# Side-chain requirements of a helical minibinder against Ribonuclease 3

The site considered here on Ribonuclease 3 from Ferrimicrobium is a largely helical surface where nonpolar side chains lie among histidines, acids and arginines. A binder must cover the nonpolar parts without stripping water from charged groups and leaving them unpaired. All structures are predictions, and every statement about binding is inferred from them without experimental measurement.

Target sequence, possibly a single domain: MASRHDSDPEPGILALLPSGFVDHALFAQAMTHRSGTDEPLASNERLELLGDAVVELVVTDRLFHQFPGATEGRLTKLRAALVSRAVLAERASALGLGQLLIVGQADARSANALSNALEALIGAVYEVHGLDGARWFVEHLLDPLLAELTDDLILGDFKSHLHEVLAHLRRGAPSYDVSWTGPDHARVFQVRLRVEGLPVVEGVGHSRKEAEQAASREALRELAALADELAPEFGVALADEGHGFADGSGSRPTRA

Starting binder, with 64 residues and two helices: RRRERRREIIRLLIALAIALIDFQDEMKENRGGDDVERIRREFLFKYSALQSRLIEAQEEMERE

Structure prediction before any mutation:
């Protein structure tokens, strides 16, 4: 099974392009910011429009199949995160596109200009190599970001999991006591989380959100450990409402 | 029947949390290693399956 190490240097944009594509007139056009030409139709703007449609299709298709349990609203948020102007600009910069972009003056090489040039390049690849070529190009442009973004979205959901578990357990809402230390630009947040029936747990992070996620992770770990060690007792405590708890725990292994 | 569905939802939520915790720990232990993509793919398959079961159970509870 072949794989790239995360620490390997990433190849530049030219390494991702089809053979000979840099000699095509559309490559030159894709790299031409409107400030770099006196002819409006010779700039990359029309290619950007086309590329925007292509990247939306390719990313939507990828997300639709990768996350079959996600709602339309969640897929829309994931897509916006993957193809935001900031993300595309950072990707373009990391791949060295700024060195290739033709501008009329140096300050025209903005984040917007980089994002637009990347989309224009996608449009140009589409025009020359069709949808199959564009899909390959887009997926290789975004593959590291898609994997990273997926990890962040999944890993950052502990608070939602905890609140939902507690709601089904009919326990009160968790209490998050937040504090911080350090200078304004390097604050470290500390959260003490109180949940009925658990010891107080703590989380630390460089933002309130990160610290709350860390604390929620520890609370879920405590709940899971308690469920394993005291399954019958935990089941009784879970069903303390008037519905009675009649079932024994015929639980399966946790490797579901 | 509603009580049984609530218990199933709780079990699935805890299973999802454990899977996520295990994934986070496994990725830490293998940072920069050759197995990162395999670990990620195996996790996403497992997590997606659990998530689909959870959504189905939640929708059934709301219809009642």
């Amino acid at each position: 099974m072949a794989s790239r190490h995360d620490s390997d240097p990433e190849p530049g944009i030219l390494a991702l392009l089809p053979s000979g594509f840099v000699d095509h007139a559309l490559f030159a056009q894709a790299m031409t910011h409107r400030s770099g030409t006196d002819e409006p139709l010779a700039s990359n703007e029309r290619l950007e429009l086309l590329g925007d449609a292509v990247v939306e299709l390719v990313v939507t298709d990828r997300l639709f199949h990768q996350f079959p349990g996600a709602t339309e609203g969640r897929l829309t948020k994931l897509r916006a995160a993957l193809v935001s102007r900031a993300v595309l600009a950072e990707r373009a910069s990391a791949l060295g596109l700024g060195q290739l972009l033709i501008v009329g003056q140096a300050d025209a090489r903005s984040a917007n200009a980089l994002s637009n040039a990347l989309e224009a390049l996608i449009g140009a690849v589409y025009e020359v190599h069709g949808l199959d070529g564009a899909r390959w190009f887009v997926e290789h442009l975004l593959d590291p970001l898609l994997a990273e973004l997926t990890d962040d979205l999944i890993l950052g959901d502990f608070k939602s999991h905890l609140h939902e578990v507690l709601a089904h357990l009919r326990r009160g809402a968790p209490s998050y006591d937040v504090s911080w230390t350090g200078p304004d630009h390097a604050r470290v947040f500390q959260v003490r989380l109180r949940v009925e029936g658990l010891p107080v747990v703590e989380g630390v992070g460089h933002s309130r959100k990160e610290a709350e996620q860390a604390a929620s992770r520890e609370a879920l770990r405590e709940l899971a450990a308690l469920a394993d060690e005291l399954a019958p007792e935990f089941g009784v405590a879970l069903a303390d409402e008037g519905h009675g708890f009649a079932d024994g725990s015929g639980s399966r292994p946790t490797r579901a | 029947r509603r009580r049984e569905r609530r218990r199933e939802i709780i079990r699935l939520l805890i299973a999802l949390a454990i899977a996520l915790i295990d994934f986070q720990d496994e990725m830490k232990e293998n940072r920069g290693g050759d197995d990162v993509e395999r670990i990620r793919r195996e996790f996403l398959f497992k997590y997606s399956a659990l998530q689909s079961r959870l959504i189905e159970a939640q929708e059934e509870m709301e219809r009642e």

Each candidate is compared with the baseline, the best design up to that point. Substitutions always refer to the binder.

## The middle of helix 1 and its flanks

If A17Q+L20M+F23L were made, predicted binding would be severely compromised. In the baseline, these helix 1 residues rest on the target, A17 against L220, L20 against I154 and F158, and F23 against D151. The candidate has no reliable bound arrangement. Glutamine may crowd the space that alanine occupies, but the effects cannot be separated.

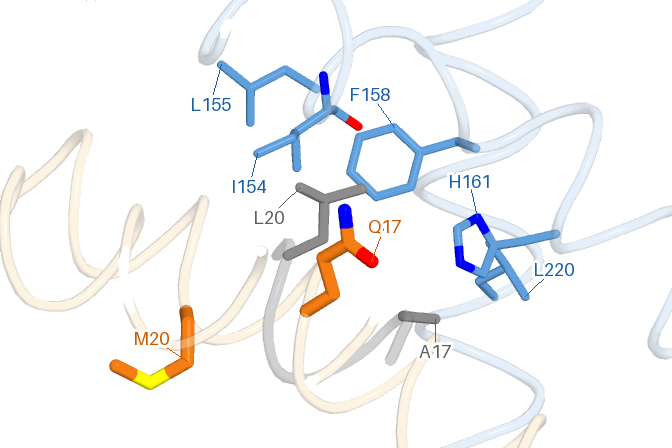
A17Q+L20M overlaid on the baseline pose, with old side chains gray, new ones orange, and target I154, F158 and L220 among the residues in blue. The close-ups each come from a single predicted structure, whose polar contacts are dashed; the text follows the consensus of the predictions, so the two can differ.

Predicted consequence of I18D+R40E+L50F: greatly weakened binding. Binder I18 ordinarily touches target A224, binder R40 meets target A147 and pairs with D151, and binder L50 has no lasting contact. No dependable complex emerges. Both an acid at a nonpolar contact and a charge reversal opposite D151 are plausible causes.

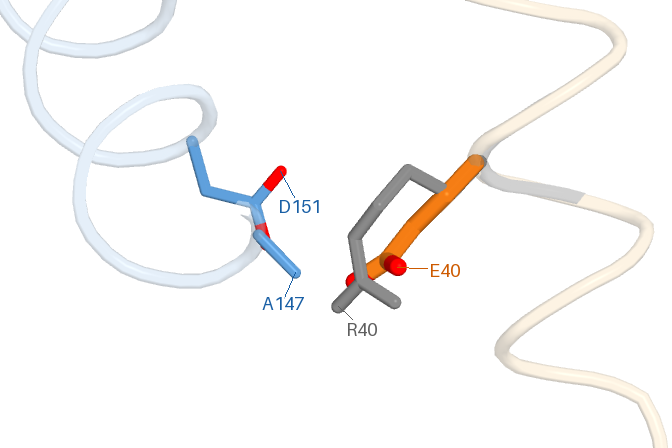
R40E overlaid on the baseline pose beside target A147 and D151.

Under I21L, computed affinity moves sharply downward. Binder I21 nestles against target F158, R217 and R221, whereas the leucine variant cannot be placed with confidence. Leucine keeps the size and hydrophobicity but moves the branch point, which suggests that side-chain shape matters here.

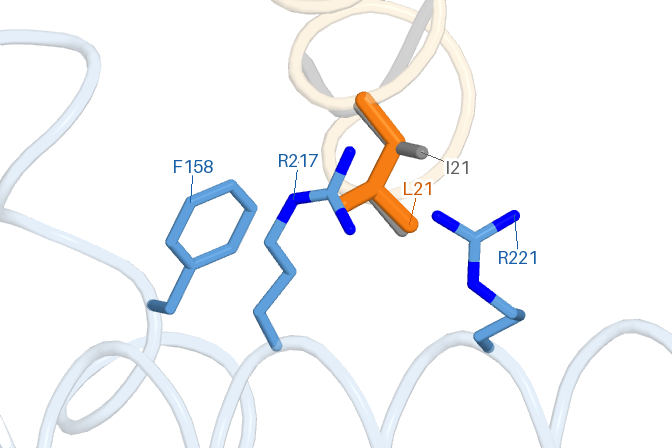
I21L superposed on the baseline pose with target F158, R217 and R221.

With D25A, binding is expected to be heavily compromised. Binder D25 forms salt bridges from helix 1 to target R217 and R221. Alanine cannot offset their positive charge, which may explain why no convincing complex is found.

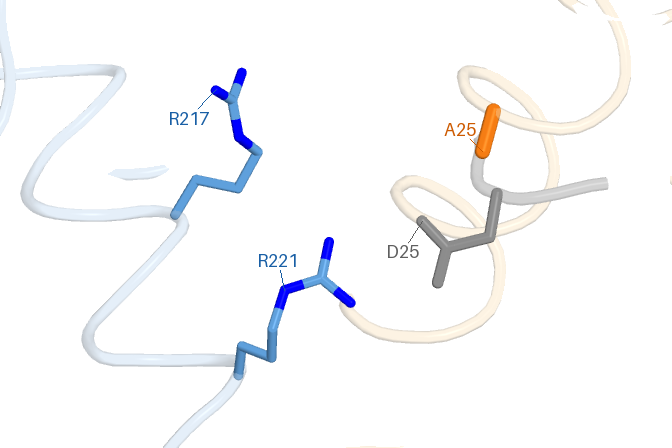
D25A beside target R217 and R221.

Modelled consequence of I10V+I21E+R38M: much weaker binding. Valine shortens binder I10, which lies against target H168 and L169, and glutamate puts a charge where binder I21 meets target F158. Binder R38 has no regular partner. The candidate's placement is uncertain, and position 21 is a likely contributor given its sensitivity to leucine. The starting design remains the baseline.

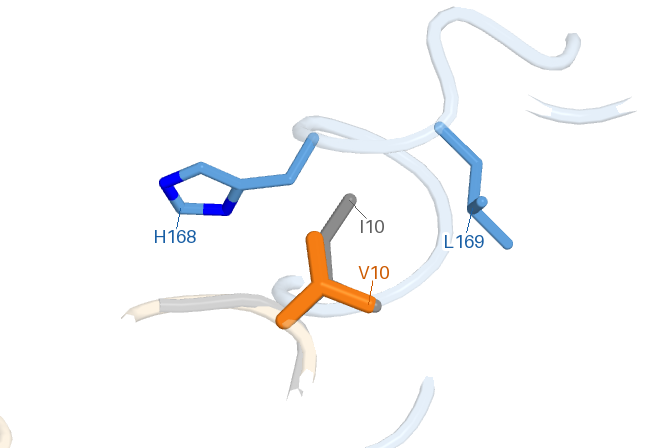
I10V overlaid on the baseline pose near target H168 and L169.

## The edge of helix 2

Under S48N, predicted affinity moves upward. Binder S48 only grazes target P68, while asparagine settles against that proline and hydrogen-bonds to the backbone of target Q66. The longer amide plausibly reaches a partner that serine cannot, although the binder also shifts position. S48N enters the baseline.

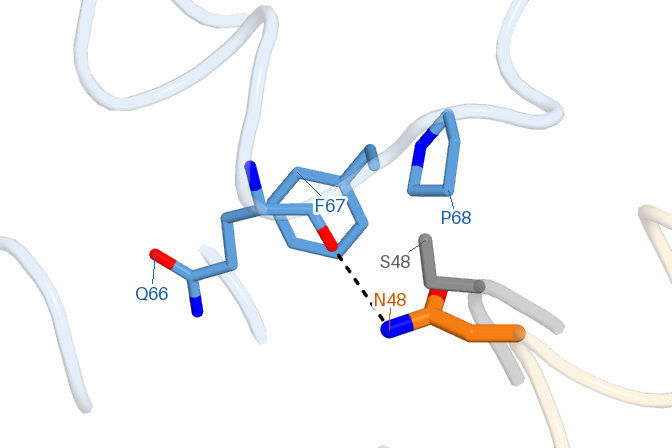
S48N with target Q66, F67 and P68.

If E37R were made, modelled binding would be essentially untouched. Neither side chain at this helix 2 position engages the target consistently, which may be why a charge reversal is tolerated even as the pose moves. The substitution is not retained.

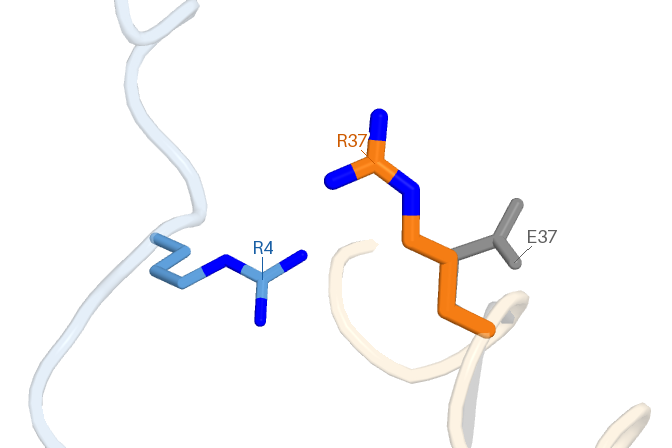
E37R and target R4, with the previous binder overlaid on the new pose.

## Along helix 1

Expected consequence of D25V: greatly weakened binding. In the current baseline, binder D25 pairs with target R217, and with valine the binder finds no well-defined placement. Since alanine behaves similarly, loss of the carboxylate is the simplest shared explanation.

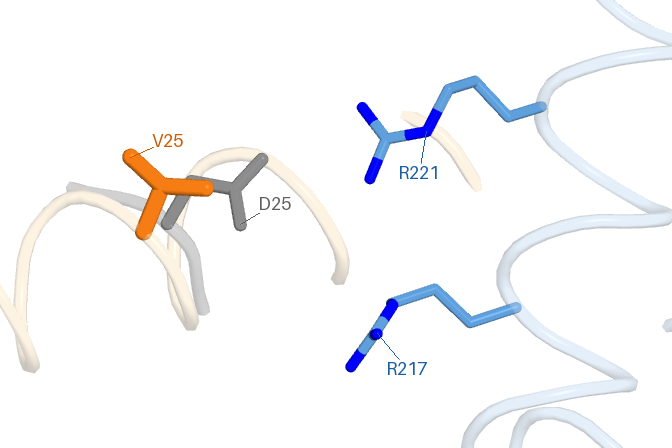
D25V beside target R217 and R221.

Under L20Y+I21E+R40H, predicted affinity falls steeply. The substitutions alter binder L20 at target I154 and F158, binder I21 at target F158, R217 and R221, and the salt bridge from binder R40 to target D151. No trustworthy pose remains to show whether aromatic bulk, buried charge or a lost ion pair dominates.

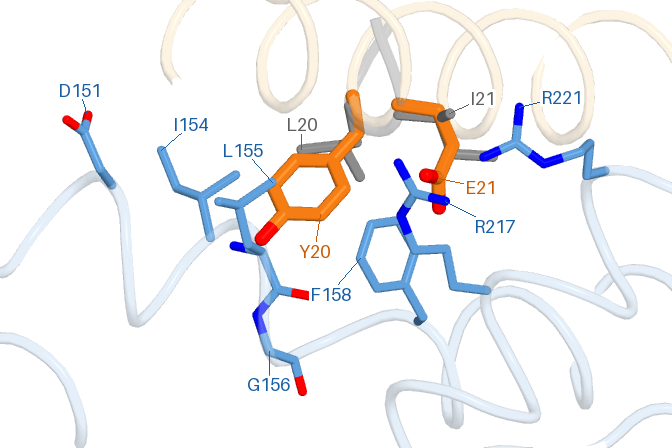
L20Y+I21E overlaid on the baseline pose near target I154, F158, R217 and R221.

If D22L were made, computed binding would be compromised. Neither aspartate nor leucine at this helix 1 position has a persistent target partner, so the contacts do not explain the decline.

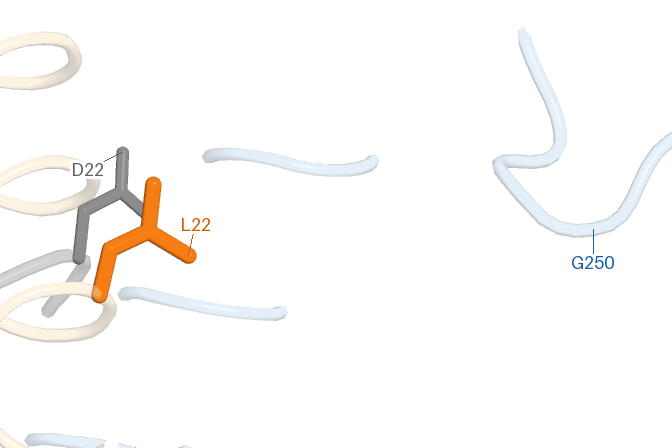
D22L shown with target G250.

Predicted consequence of L13F: much weaker binding. Binder L13 fits against E164, V165 and H168 on a target helix, and the candidate yields no secure docking. A rigid aromatic ring is probably too bulky for this space. The baseline still carries S48N alone.

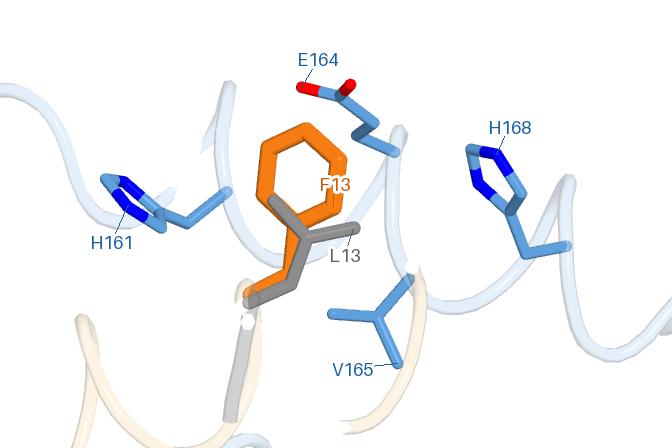
L13F superposed on the baseline pose with target H161, E164, V165 and H168.

## Polar contacts of helix 2

Under Q58E, modelled affinity hardly moves. Binder Q58 hydrogen-bonds to target E164, whereas glutamate places a like charge near that acid and the binder repositions. The hydrogen bond appears dispensable, perhaps because water or the movement softens the repulsion. The baseline keeps glutamine.

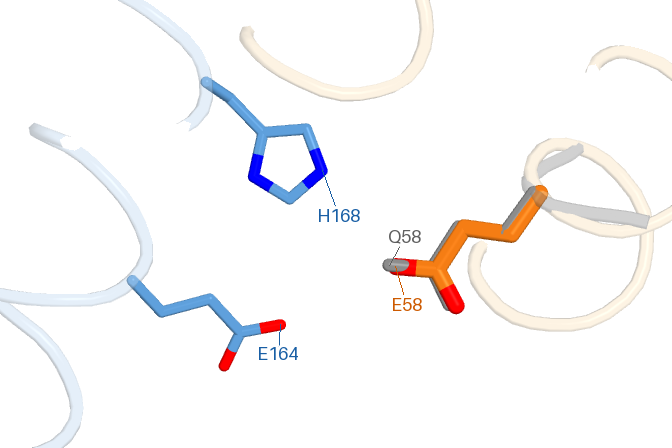
Q58E near target E164 and H168, with the previous binder overlaid on the new pose.

With Q51T, binding is predicted to stay about the same. Binder Q51 merely brushes target G69, and threonine sits more firmly against it. Glycine offers little surface to bury, which may limit any benefit. The substitution is not carried forward.

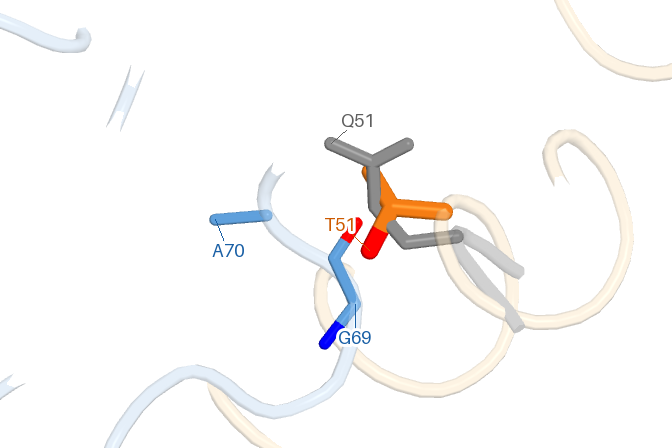
Q51T beside target G69 and A70.

Computed consequence of R40K: weakened binding. Binder R40 lies against target A147 and forms a salt bridge with D151, while lysine sustains neither contact and the pose changes. Positive charge alone seems insufficient, possibly because the site needs the reach and broad hydrogen-bonding group of arginine.

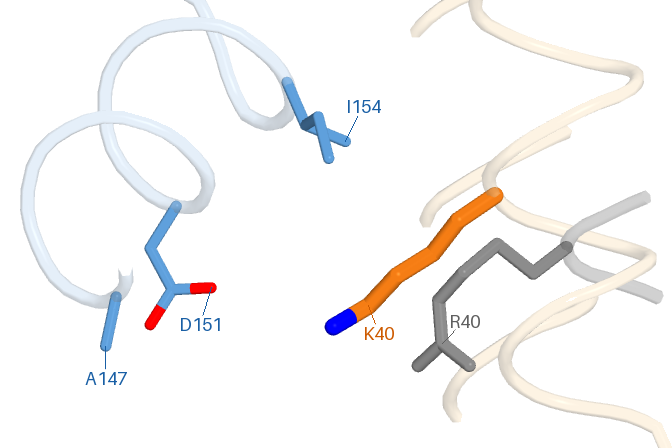
R40K with target A147, D151 and I154.

## The surface around target F158 and H161

Under A17K, expected affinity drops sharply. The methyl group of binder A17 meets target L220, and the lysine variant has no credible bound position. A long, charged side chain probably cannot fit here, a reading consistent with the earlier candidate containing A17Q.

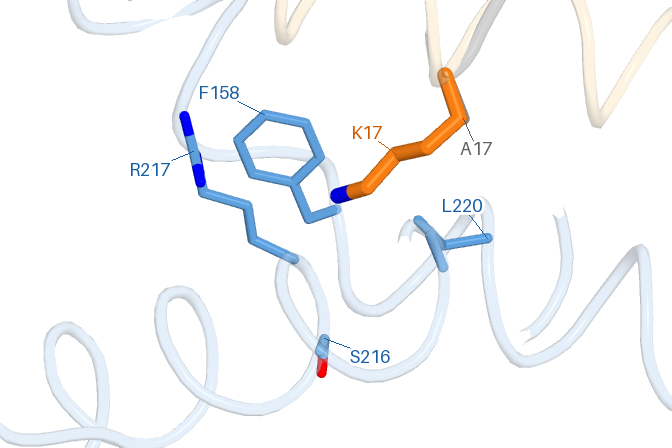
A17K overlaid on the baseline pose among target F158, S216, R217 and L220.

If L20R were made, predicted binding would improve. Arginine preserves the contacts of binder L20 with target I154 and F158 and adds hydrogen bonds to target H161 and the I154 backbone. The pose adjusts, and binder A17 also meets H161. The arginine stem apparently stands in for leucine while its tip satisfies nearby polar groups. L20R joins S48N in the baseline.

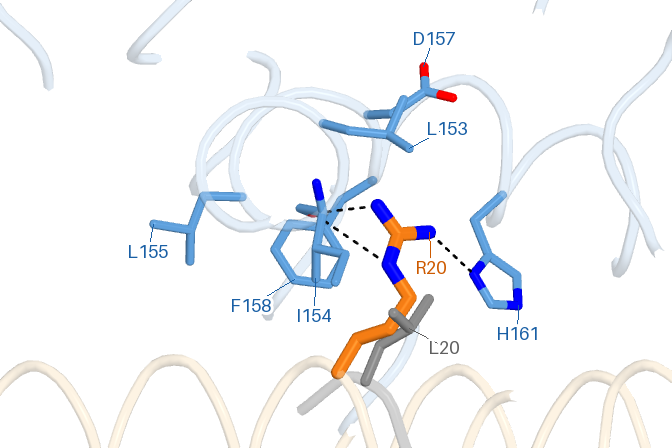
L20R with target I154, L155, F158 and H161.

Modelled consequence of I14L+L16I+F45P: strengthened binding. Binder position 14 keeps target A224 and exchanges F234 for V165 and L223, while position 16 goes from a glancing to a fuller contact with target H161. Binder position 45 has no stable target contact before or after, and proline ordinarily strains a helix.

Elsewhere, binder R20 gains a hydrogen bond to the target L155 backbone, binder I21 gains a backbone hydrogen bond with target R217, and binder L44 reaches target I154, although binder A17 loses target H161. Better seating of helix 1 is a reasonable interpretation, but no single substitution can be credited. All three enter the baseline.

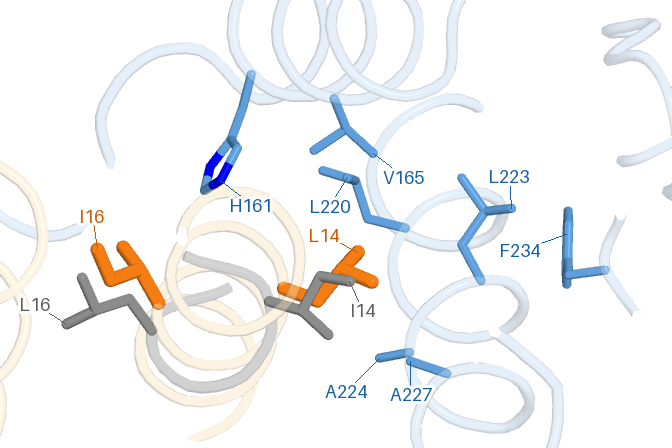
I14L+L16I among target H161, V165, L223, A224 and F234.

## Helix 2 beside target T150 and I154

Under E37R+L44E+R53E, computed affinity stays roughly level. Binder position 44 trades packing against target T150 and I154 for a hydrogen bond to target Q66, while positions 37 and 53 remain without regular partners. Binder R7 picks up target G235, and the backbone hydrogen bond between binder I21 and target R217 disappears. These changes may offset one another, and the candidate is not adopted.

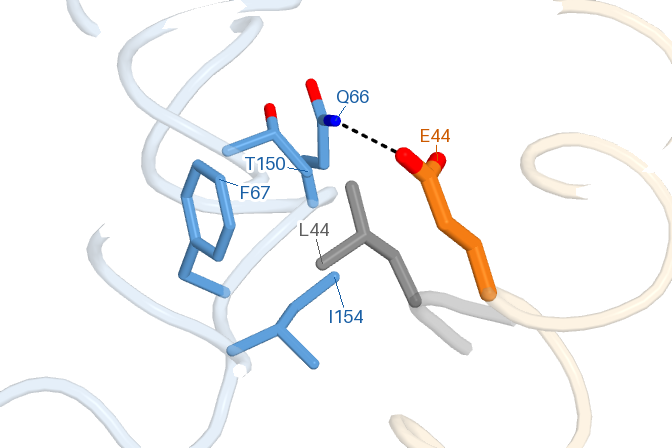
L44E with target Q66, F67, T150 and I154.

## The complete interface

The best design overall carries I14L+L16I+L20R+F45P+S48N. It is predicted to bind far better than the starting design, through a confidently modelled interface.

Final binder: RRRERRREIIRLLLAIAIARIDFQDEMKENRGGDDVERIRREFLPKYNALQSRLIEAQEEMERE

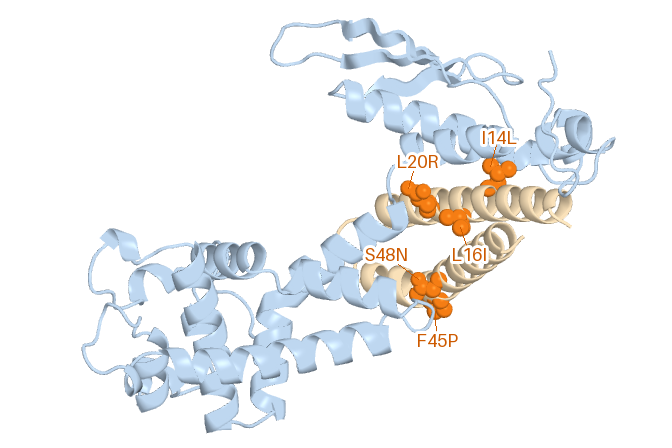
The final complex, with the target pale blue, the binder pale orange and side chains that differ from the start as orange spheres.

The predictions favor a closely fitted aliphatic face on helix 1. Binder I10 and L13 cover the target helix around V165 and H168, binder L14 and I18 meet target A224, and binder I16 rests on target H161. The models prefer a small residue at binder position 17, opposite target L220, and isoleucine at position 21, opposite target F158.

Around this face, they favor specific polar partners: binder D25 for target R217 and R221, binder R40 for target D151, and binder R20 for target H161 and the backbone of I154 and L155. Binder F23, F43, L44 and Y47 gather around target I154. Asparagine at binder position 48 helps when introduced, although its contacts are not evident in the final complex.

The predictions disfavor an aromatic ring at binder position 13, a long side chain at 17, altered branching at 21, nonpolar replacements at 25 and, for unclear reasons, leucine at 22. Even exchanges that seem conservative, such as I21L and R40K, reduce predicted binding, whereas the changes tried at positions 37, 51 and 58 make little difference.